# Replacements in a minibinder against an Acinetobacter DUF4276 family protein

Target, a DUF4276 family protein from Acinetobacter: MNIYMLMEGSKSEPIIYDAWIKHLSPNMTRVYDLNLIDQDNFYITSSDGYPRIVTHSIRDSIQDINANPKIDAFWIVVDSEDSTIEQREQIIGNELAKYPLNRSIDIQIIVQKCCIETWGFGNDRVFPNNNIDAELQEYLNFYDIRVDDPENMTYPNDYDGSIASYHFHYLKKILRMKRISYAKNKPNDLDKGYYFDEICIRANTTSHLSTFSKLKNLLEETF

Starting binder: SEEMKGDLSLEEYIIEQVRYLEQLDPSFSEQADELIELATVEGAVTDEVLDIVDKVVTEADEAVDEVDDFPGFMEGLFDELIDAFEAAI

Structure prediction before any mutation:
Amino acid sequence: MNIYMLMEGSKSEPIIYDAWIKHLSPNMTRVYDLNLIDQDNFYITSSDGYPRIVTHSIRDSIQDINANPKIDAFWIVVDSEDSTIEQREQIIGNELAKYPLNRSIDIQIIVQKCCIETWGFGNDRVFPNNNIDAELQEYLNFYDIRVDDPENMTYPNDYDGSIASYHFHYLKKILRMKRISYAKNKPNDLDKGYYFDEICIRANTTSHLSTFSKLKNLLEETF
Amino acid sequence: SEEMKGDLSLEEYIIEQVRYLEQLDPSFSEQADELIELATVEGAVTDEVLDIVDKVVTEADEAVDEVDDFPGFMEGLFDELIDAFEAAI
Repeated sequence: MNIYMLMEGSKSEPIIYDAWIKHLSPNMTRVYDLNLIDQDNFYITSSDGYPRIVTHSIRDSIQDINANPKIDAFWIVVDSEDSTIEQREQIIGNELAKYPLNRSIDIQIIVQKCCIETWGFGNDRVFPNNNIDAELQEYLNFYDIRVDDPENMTYPNDYDGSIASYHFHYLKKILRMKRISYAKNKPNDLDKGYYFDEICIRANTTSHLSTFSKLKNLLEETF
Repeated sequence: SEEMKGDLSLEEYIIEQVRYLEQLDPSFSEQADELIELATVEGAVTDEVLDIVDKVVTEADEAVDEVDDFPGFMEGLFDELIDAFEAAI
């Protein structure tokens, strides 16, 4: 099975999805050139953010797929940010409808509510057991991701940034307390198989992380 | 599955962060080496230094591919880090 993946983000998402796919299916091989697609391959391309994924990247991806008959699936990864899941799905679906595929393709829209770092909160092993400093305590006082669903977290009214920025810095602070250096171009340890397994535990034992659960089910059905 | 990364010393953590800055712009390898040398001095890695390192790495990570003069931006960040370490020593 050969998968063409289009992602909104060009930094952390390709690294993380590469690691998660290989963790669940070691037989899958990432290729960096569409001409190398043969069997059990996945290809990842990225846009420069939300407007461009809709305005340009879906069209360009469909052209690539129509030109390469070995591609079986088209997976599209987007952040919800401040929008609803349904709003994101509808906009992507409307754009897909503009450009006909020349054969049957398994199209999957993967919405990350609110961004990929949101799913990063689902790992109980990385949360510090003691020595919580004032900054982390301020995050916890606003929204305790250990108790409440991280996918429902907003951000403080006085926060100077986006919801994605708030989730990123909150996660980075948690990980720093464990001496794990998280950065967009080196997303430790979200890019590790054990981290995916811990998020699965949270998703399986609570009603939390419903968009992650959809991804998890898709990966289990596919691999 | 891979093992959880952790239990780094504060010095090891800072070295990893400084090497990440060097990865973002390799032209700063001499400054990265200087910072790593400063980080090996006993007592140099304070809570204040660590907070500045975390701040600078976050700023660099957000600025890469976004600012027109990234090398100029990075030069300012390396100057801030060197000043912070020298003040702690």

All structures and binding effects here are computed predictions, and experiments might show otherwise.

## Q17E

Binder Q17, in helix 1, lay against target S181. With glutamate there, predicted binding was essentially unchanged, and the starting design remained the running best. E17 formed a salt bridge with target K172 and a hydrogen bond to S181. Binder E16 lost its own hydrogen bond to S181, which may have offset the gain.

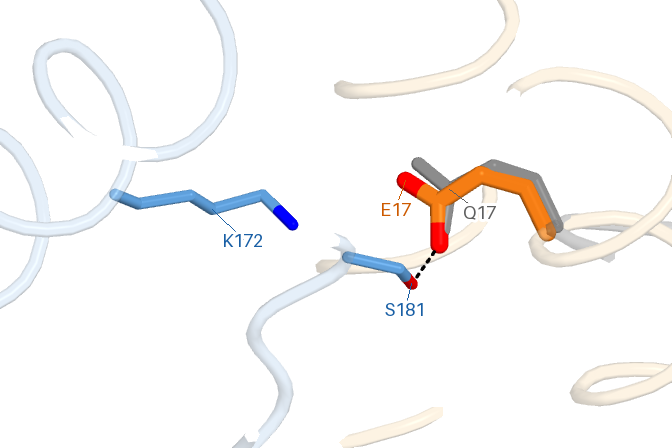
Q17E near target K172 and S181, with the old side chain in gray, the new one in orange and target residues in blue. Here and below, any dashes link polar atoms that lie close in one sampled model; the description keeps to bonds found in a majority of the models.

## L10V + L50M

Binder L10, in helix 1, rested on target R179, and L50, in helix 3, on target R176. Computed binding hardly moved, so neither replacement was kept. The shorter V10 only grazed R179, while M50 maintained contact with R176. Flexible, nonpolar methionine seemed a reasonable substitute for leucine.

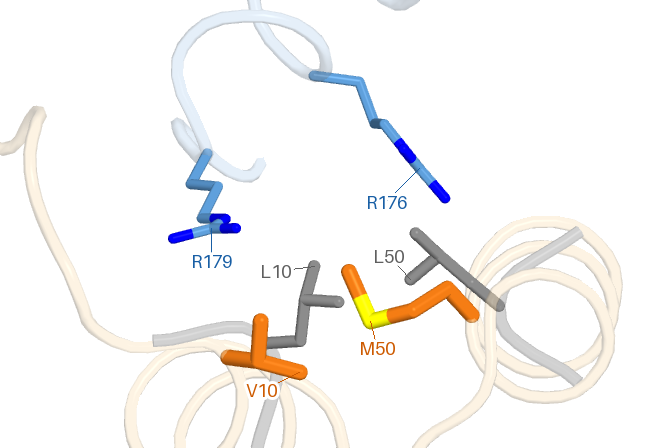
L10V and L50M with target R176 and R179.

## T58Y

In helix 3, binder T58 touched target H169. Tyrosine improved predicted binding, and this mutant became the running best. Y58 reached target F168 as well as H169, suggesting that a large ring covered this aromatic patch better than threonine could. Elsewhere, binder Y13 gained contact with target I180 and the L50 backbone hydrogen-bonded to target R176, although binder D61 lost its contacts with target A183 and N185.

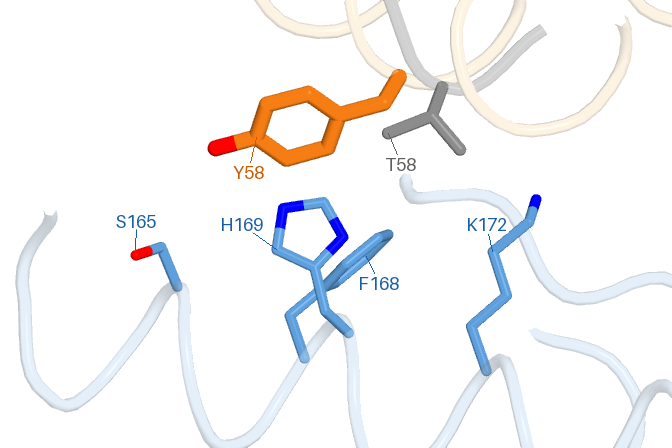
T58Y beside target S165, F168, H169 and K172.

## E2D + Y58N

Binder E2, in the N-terminal loop, lay against target K192, while Y58 covered target F168 and H169. Computed binding went down sharply, and the pair was discarded. D2 hydrogen-bonded to the backbone of target G193, and N58 left the aromatic patch for a hydrogen bond with target K172. The contacts that binder Y13 and L50 had gained with T58Y also disappeared. Removing the ring was the likelier cause, though neither replacement was tested alone.

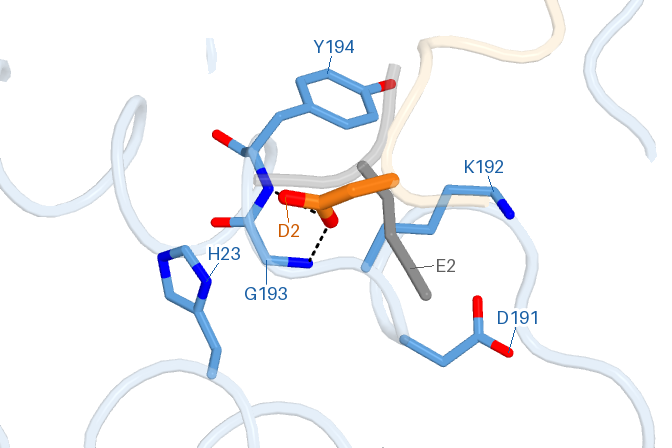
E2D with target residues including K192, G193 and Y194.

## Q17E + Q23E

Binder Q17 touched target S181, whereas Q23, farther along helix 1, had no lasting target contact. Together the replacements improved predicted binding, and both joined T58Y in the running best. E17 again engaged target K172 and S181 as binder E16 lost its hydrogen bond, and E23 formed a salt bridge with target K186. The added negative charge probably suited this lysine-rich surface. Q17E alone had been neutral, which pointed to Q23E, but that earlier mutant lacked Y58, so the credit remained uncertain.

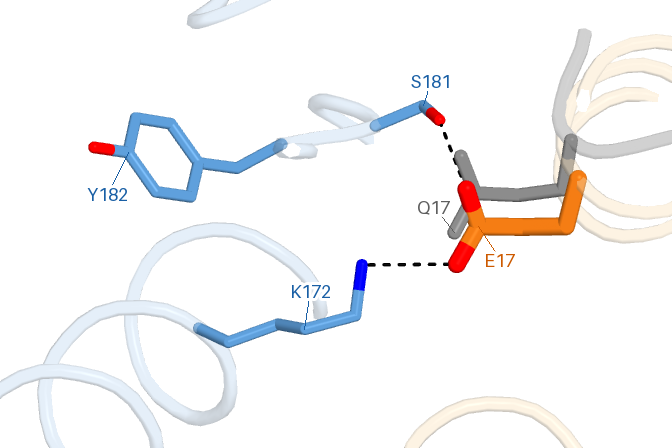
Q17E near target K172, S181 and Y182.

## D54Y

Binder D54, in helix 3, lay against target K172 and R176 and formed a salt bridge with the arginine. Tyrosine greatly reduced predicted binding and was not retained. Y54 still touched both residues and added a hydrogen bond to target H169, but the salt bridge was gone. Binder L50 also lost its packing against R176, and binder Y20 its hydrogen bond to the backbone of target N185. A compact acid apparently suited this basic site better than a bulky, neutral ring.

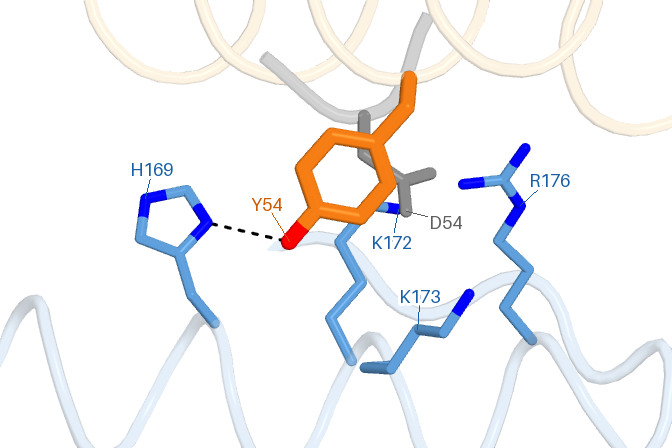
D54Y among target H169, K172, K173 and R176.

## S9A + Y13W

Binder S9, just before helix 1, brushed target R179, and Y13 lay across target R176, R179, I180 and S181. Computed binding fell steeply, leaving the running best as it was. A9 had no persistent target contact, while W13 kept the tyrosine's partners and added a hydrogen bond to the I180 backbone. These contacts did not explain the drop. The larger ring may have fitted poorly, or serine may have stabilized the start of the helix.

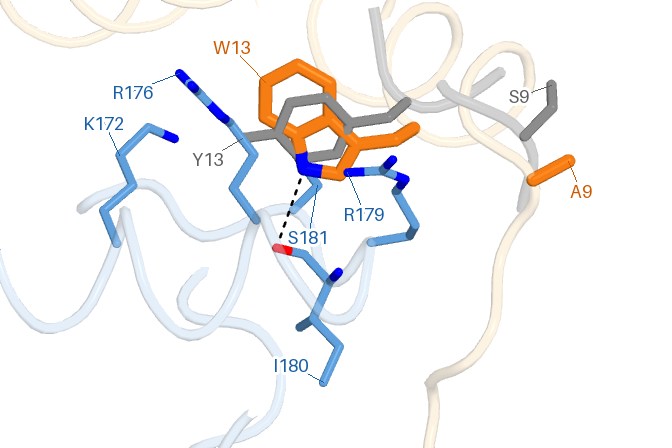
S9A and Y13W with target K172, R176 and R179 to S181.

## E23D

Binder E23 formed a salt bridge with target K186. Shortening it to aspartate reduced predicted binding, so glutamate stayed. The binder adopted a different pose, in which D23 hydrogen-bonded to target S181 and reached K186 through its own backbone, with no salt bridge. Since the charge was the same, glutamate's extra length probably mattered for meeting the lysine in the earlier pose.

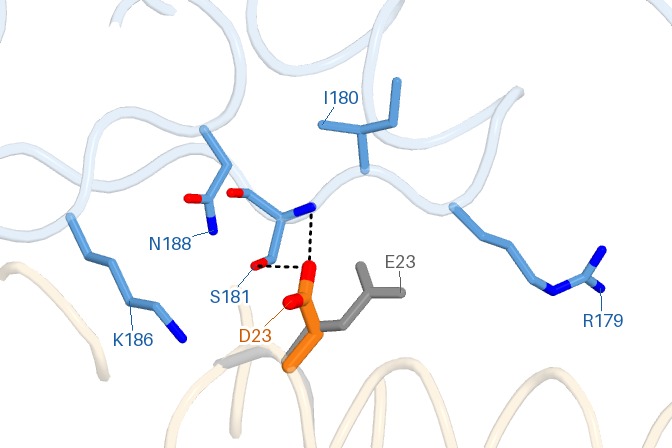
E23D near target S181, K186 and N188, with the old binder laid onto the new pose.

## L8D + Y13E

Binder L8, in the N-terminal loop, rested on target R179, and Y13 spanned target R176 and R179 to S181. Predicted binding was far weaker with acids at both positions, and the mutant was dropped. The binder could not be placed reliably, so no new contacts could be assigned. Despite the nearby arginines, this region seemed to need nonpolar surface more than negative charge, although the replacements could not be judged separately.

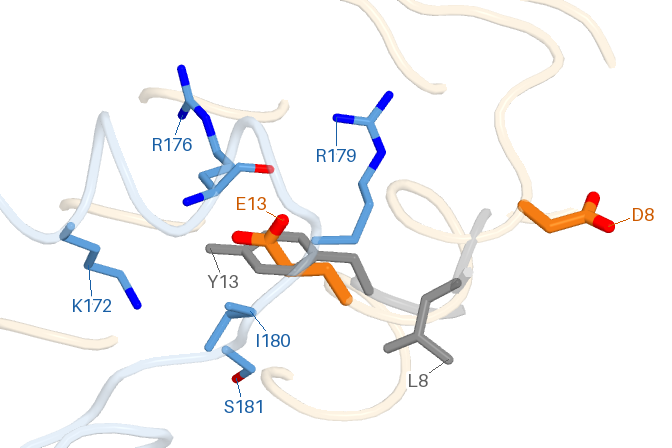
L8D and Y13E near target R176 and R179 to S181, with the mutant laid onto the earlier design's pose.

## L50F

Binder L50 touched target R176 and hydrogen-bonded to it through its backbone. Phenylalanine brought a large decrease in computed binding and was rejected. F50 still touched R176, but without the hydrogen bond. Binder D51 lost a salt bridge with target K173, and binder D54 no longer packed against R176. The rigid ring may have displaced this part of helix 3, where flexible methionine had earlier been tolerated.

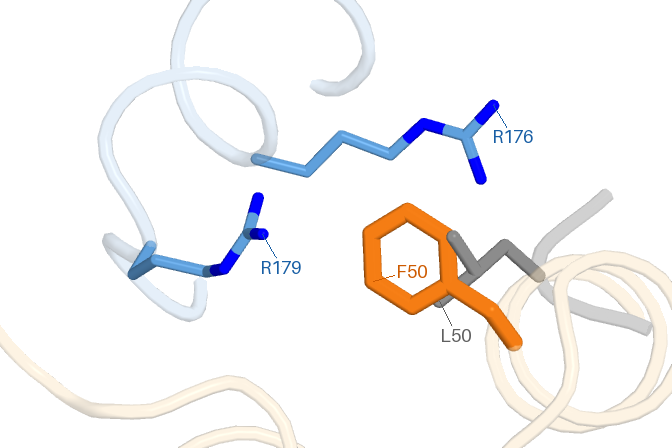
L50F beside target R176 and R179.

## E3F + L8Y

In the binder's N-terminal loop, E3 made glancing contact with target K192 and Y194, and L8 lay against target R179. Computed binding went down, and neither aromatic residue was carried forward. F3 touched target R125, while Y8 stayed on R179. The contacts offered no clear cause, though losing an acid near target lysines may have contributed.

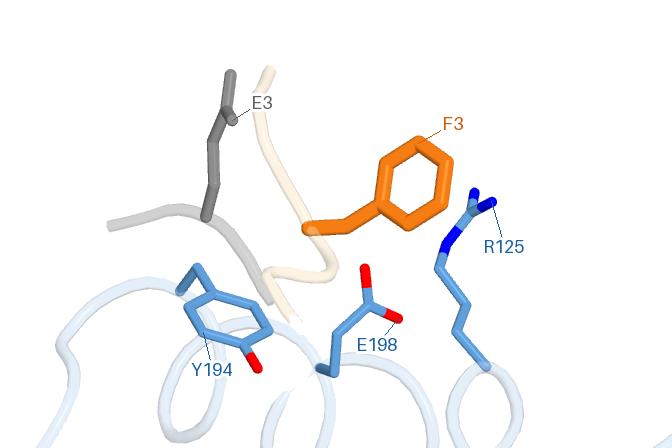
E3F near target R125, Y194 and E198, with the old binder laid onto the new pose.

## L50E

Binder L50 contacted target R176 through both packing and a backbone hydrogen bond. With glutamate, predicted binding was much reduced, and leucine was kept. E50 formed salt bridges with target R176 and R179, but the backbone hydrogen bond and the bridge from binder D51 to target K173 were lost, as with L50F. The position appeared to favor a nonpolar side chain of moderate size, whose fit the new charge pairs could not replace.

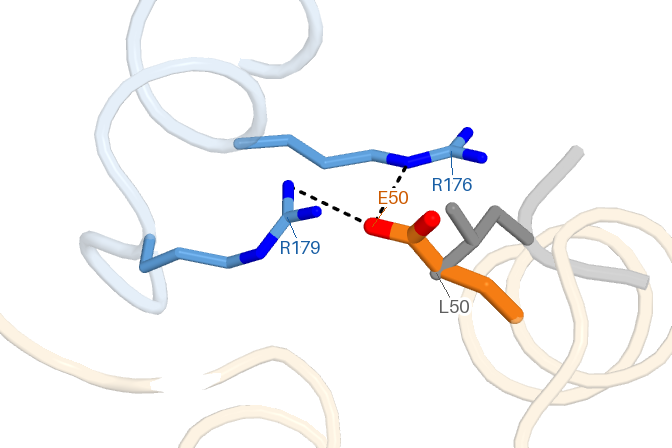
L50E between target R176 and R179.

## D61V

Binder D61, in helix 3, lay against target K184 and hydrogen-bonded to its backbone, while its own backbone bonded to target K11. Valine sent computed binding far down and was not adopted. The prediction gave no dependable placement for the binder. Valine's side chain cannot accept a hydrogen bond and its branching is unfavorable in helices, so it may have removed a polar anchor and disturbed the local structure.

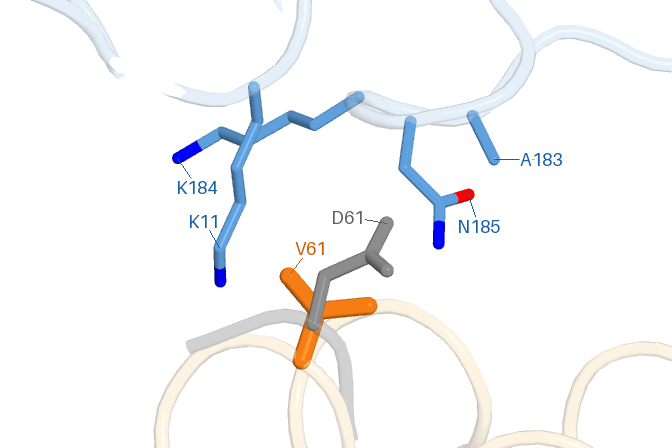
D61V near target K11, A183, K184 and N185.

## S1W

Binder S1, at the N terminus, only grazed target H23. Predicted binding was reduced with tryptophan, and the running best stood. The binder took up a different pose, and W1 found no stable partner on the target. The large ring thus added no evident interface, but the contacts did not show why the pose changed.

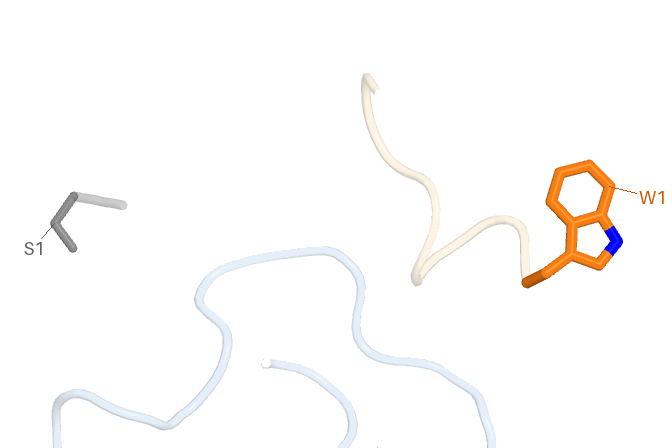
S1W with the old binder laid onto the new pose and no target residue close enough to be drawn.

## K5R + I52T

The backbone of binder K5 hydrogen-bonded to target D189, whereas I52, in helix 3, made no regular target contact. Computed binding stayed about level, so the pair was not kept. R5 made only light contact with target R179 to S181 and D189, and T52 remained outside the interface. A new salt bridge between binder E2 and target K192 may have compensated for the lost hydrogen bond.

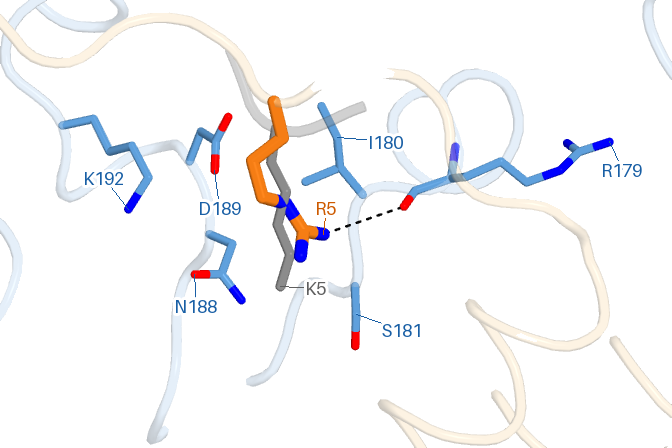
K5R with target residues including R179, I180, S181 and D189.

## E2D + M4F

Binder E2 touched target K192, and M4 lay against target R125 and Y194. Computed binding went up, making this mutant the running best. D2 hydrogen-bonded to the backbone of target G193 and Y194, and F4 settled against target K178, I180 and Y194. Binder K5 gained packing against target N188 and D189, and binder D7 formed a backbone-to-backbone hydrogen bond with K178. Together, a short acid and a hydrophobic ring seemed to seat the loop more closely, though their separate contributions were unknown.

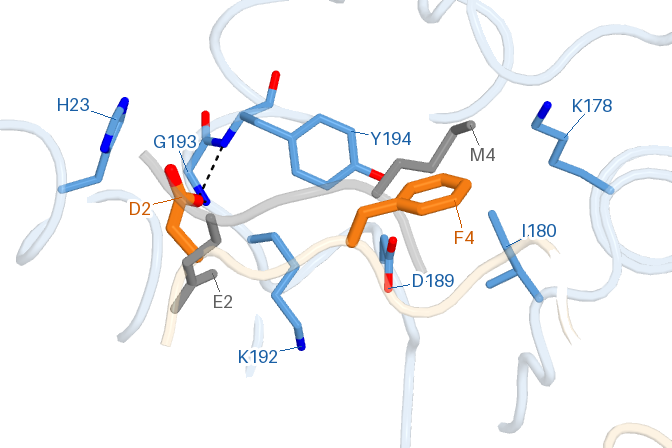
E2D and M4F with target residues including K178, I180, G193 and Y194.

## L8T + Y13G

Binder L8 now only brushed target R179, while Y13 still covered target R176 and R179 to S181. Predicted binding dropped heavily, and both replacements were discarded. No trustworthy pose emerged. Glycine removes the whole ring and tends to destabilize helices, making Y13G the more plausible cause, although a contribution from L8T could not be excluded.

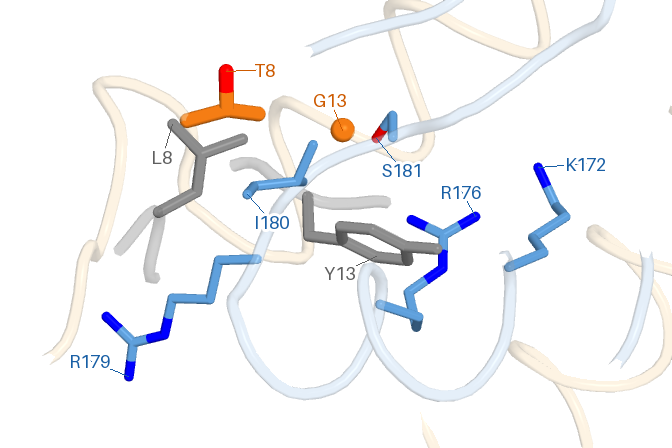
L8T and Y13G with target K172, R176 and R179 to S181.

## E3K + E23D

Binder E3 lightly touched target D189 and K192, and E23 was paired with target K186. The replacements caused a large fall in computed binding and were not retained. In an altered pose, K3 had no consistent target contact, while D23 hydrogen-bonded to target S181 and formed a salt bridge with K186. E23D alone had also changed the pose and lowered predicted binding, so keeping a salt bridge was apparently not enough. Reversing the charge near target K192 may have added to the loss.

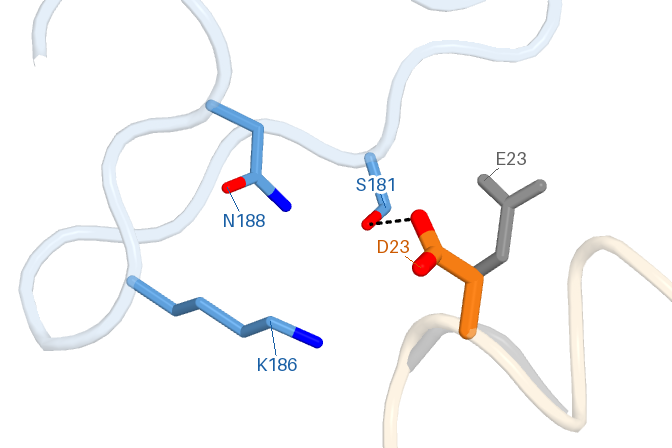
E23D near target S181, K186 and N188, with the old binder laid onto the new pose.

## Final design

The best design overall carried E2D + M4F + Q17E + Q23E + T58Y. Its predicted binding was far better than that of the starting binder, and its interface was modelled with confidence.

Final binder: SDEFKGDLSLEEYIIEEVRYLEELDPSFSEQADELIELATVEGAVTDEVLDIVDKVVYEADEAVDEVDDFPGFMEGLFDELIDAFEAAI

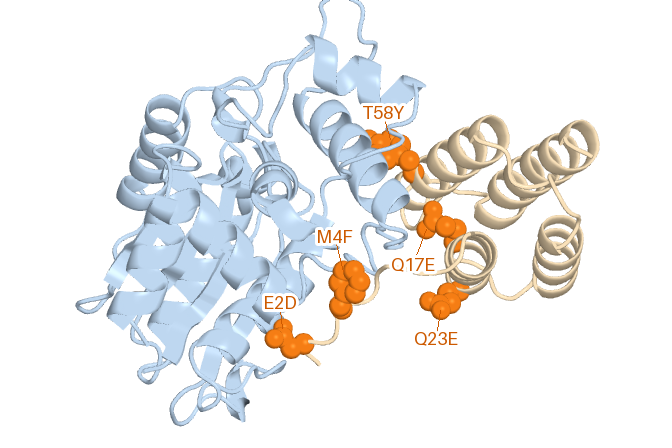
The final complex, with the target in pale blue, the binder in pale orange and side chains that differ from the start as orange spheres.

## What the predictions favored

The predictions favored acids facing the target's lysines and arginines. Binder E17 paired with target K172, E23 with K186, and D51 and D54 with K173 and R176. Binder D61 held the backbone of target K184, while E62 paired with its side chain. Length mattered as well as charge, with glutamate preferred over aspartate at binder position 23.

Aromatic and nonpolar side chains supplied much of the packing. Binder Y58 covered target F168 and H169, Y13 spanned R176 and R179 to S181, and L50 rested on R176. Binder Y20, which was never varied, contacted target A183, N185 and K186. In the binder's N-terminal loop, D2 and F4 were favored as a pair, engaging the backbone of target G193 and Y194 and the surface around K178 and I180.

The predictions argued against phenylalanine or glutamate at binder position 50, tyrosine at 54, valine at 61 and tryptophan at 1. Every mutant that replaced Y13 or Y58 also had much lower computed binding, although each carried a second replacement. New salt bridges and hydrogen bonds did not by themselves ensure a predicted gain, and the favored replacements added contacts while preserving the packing around target R176 and the acids at binder positions 54 and 61.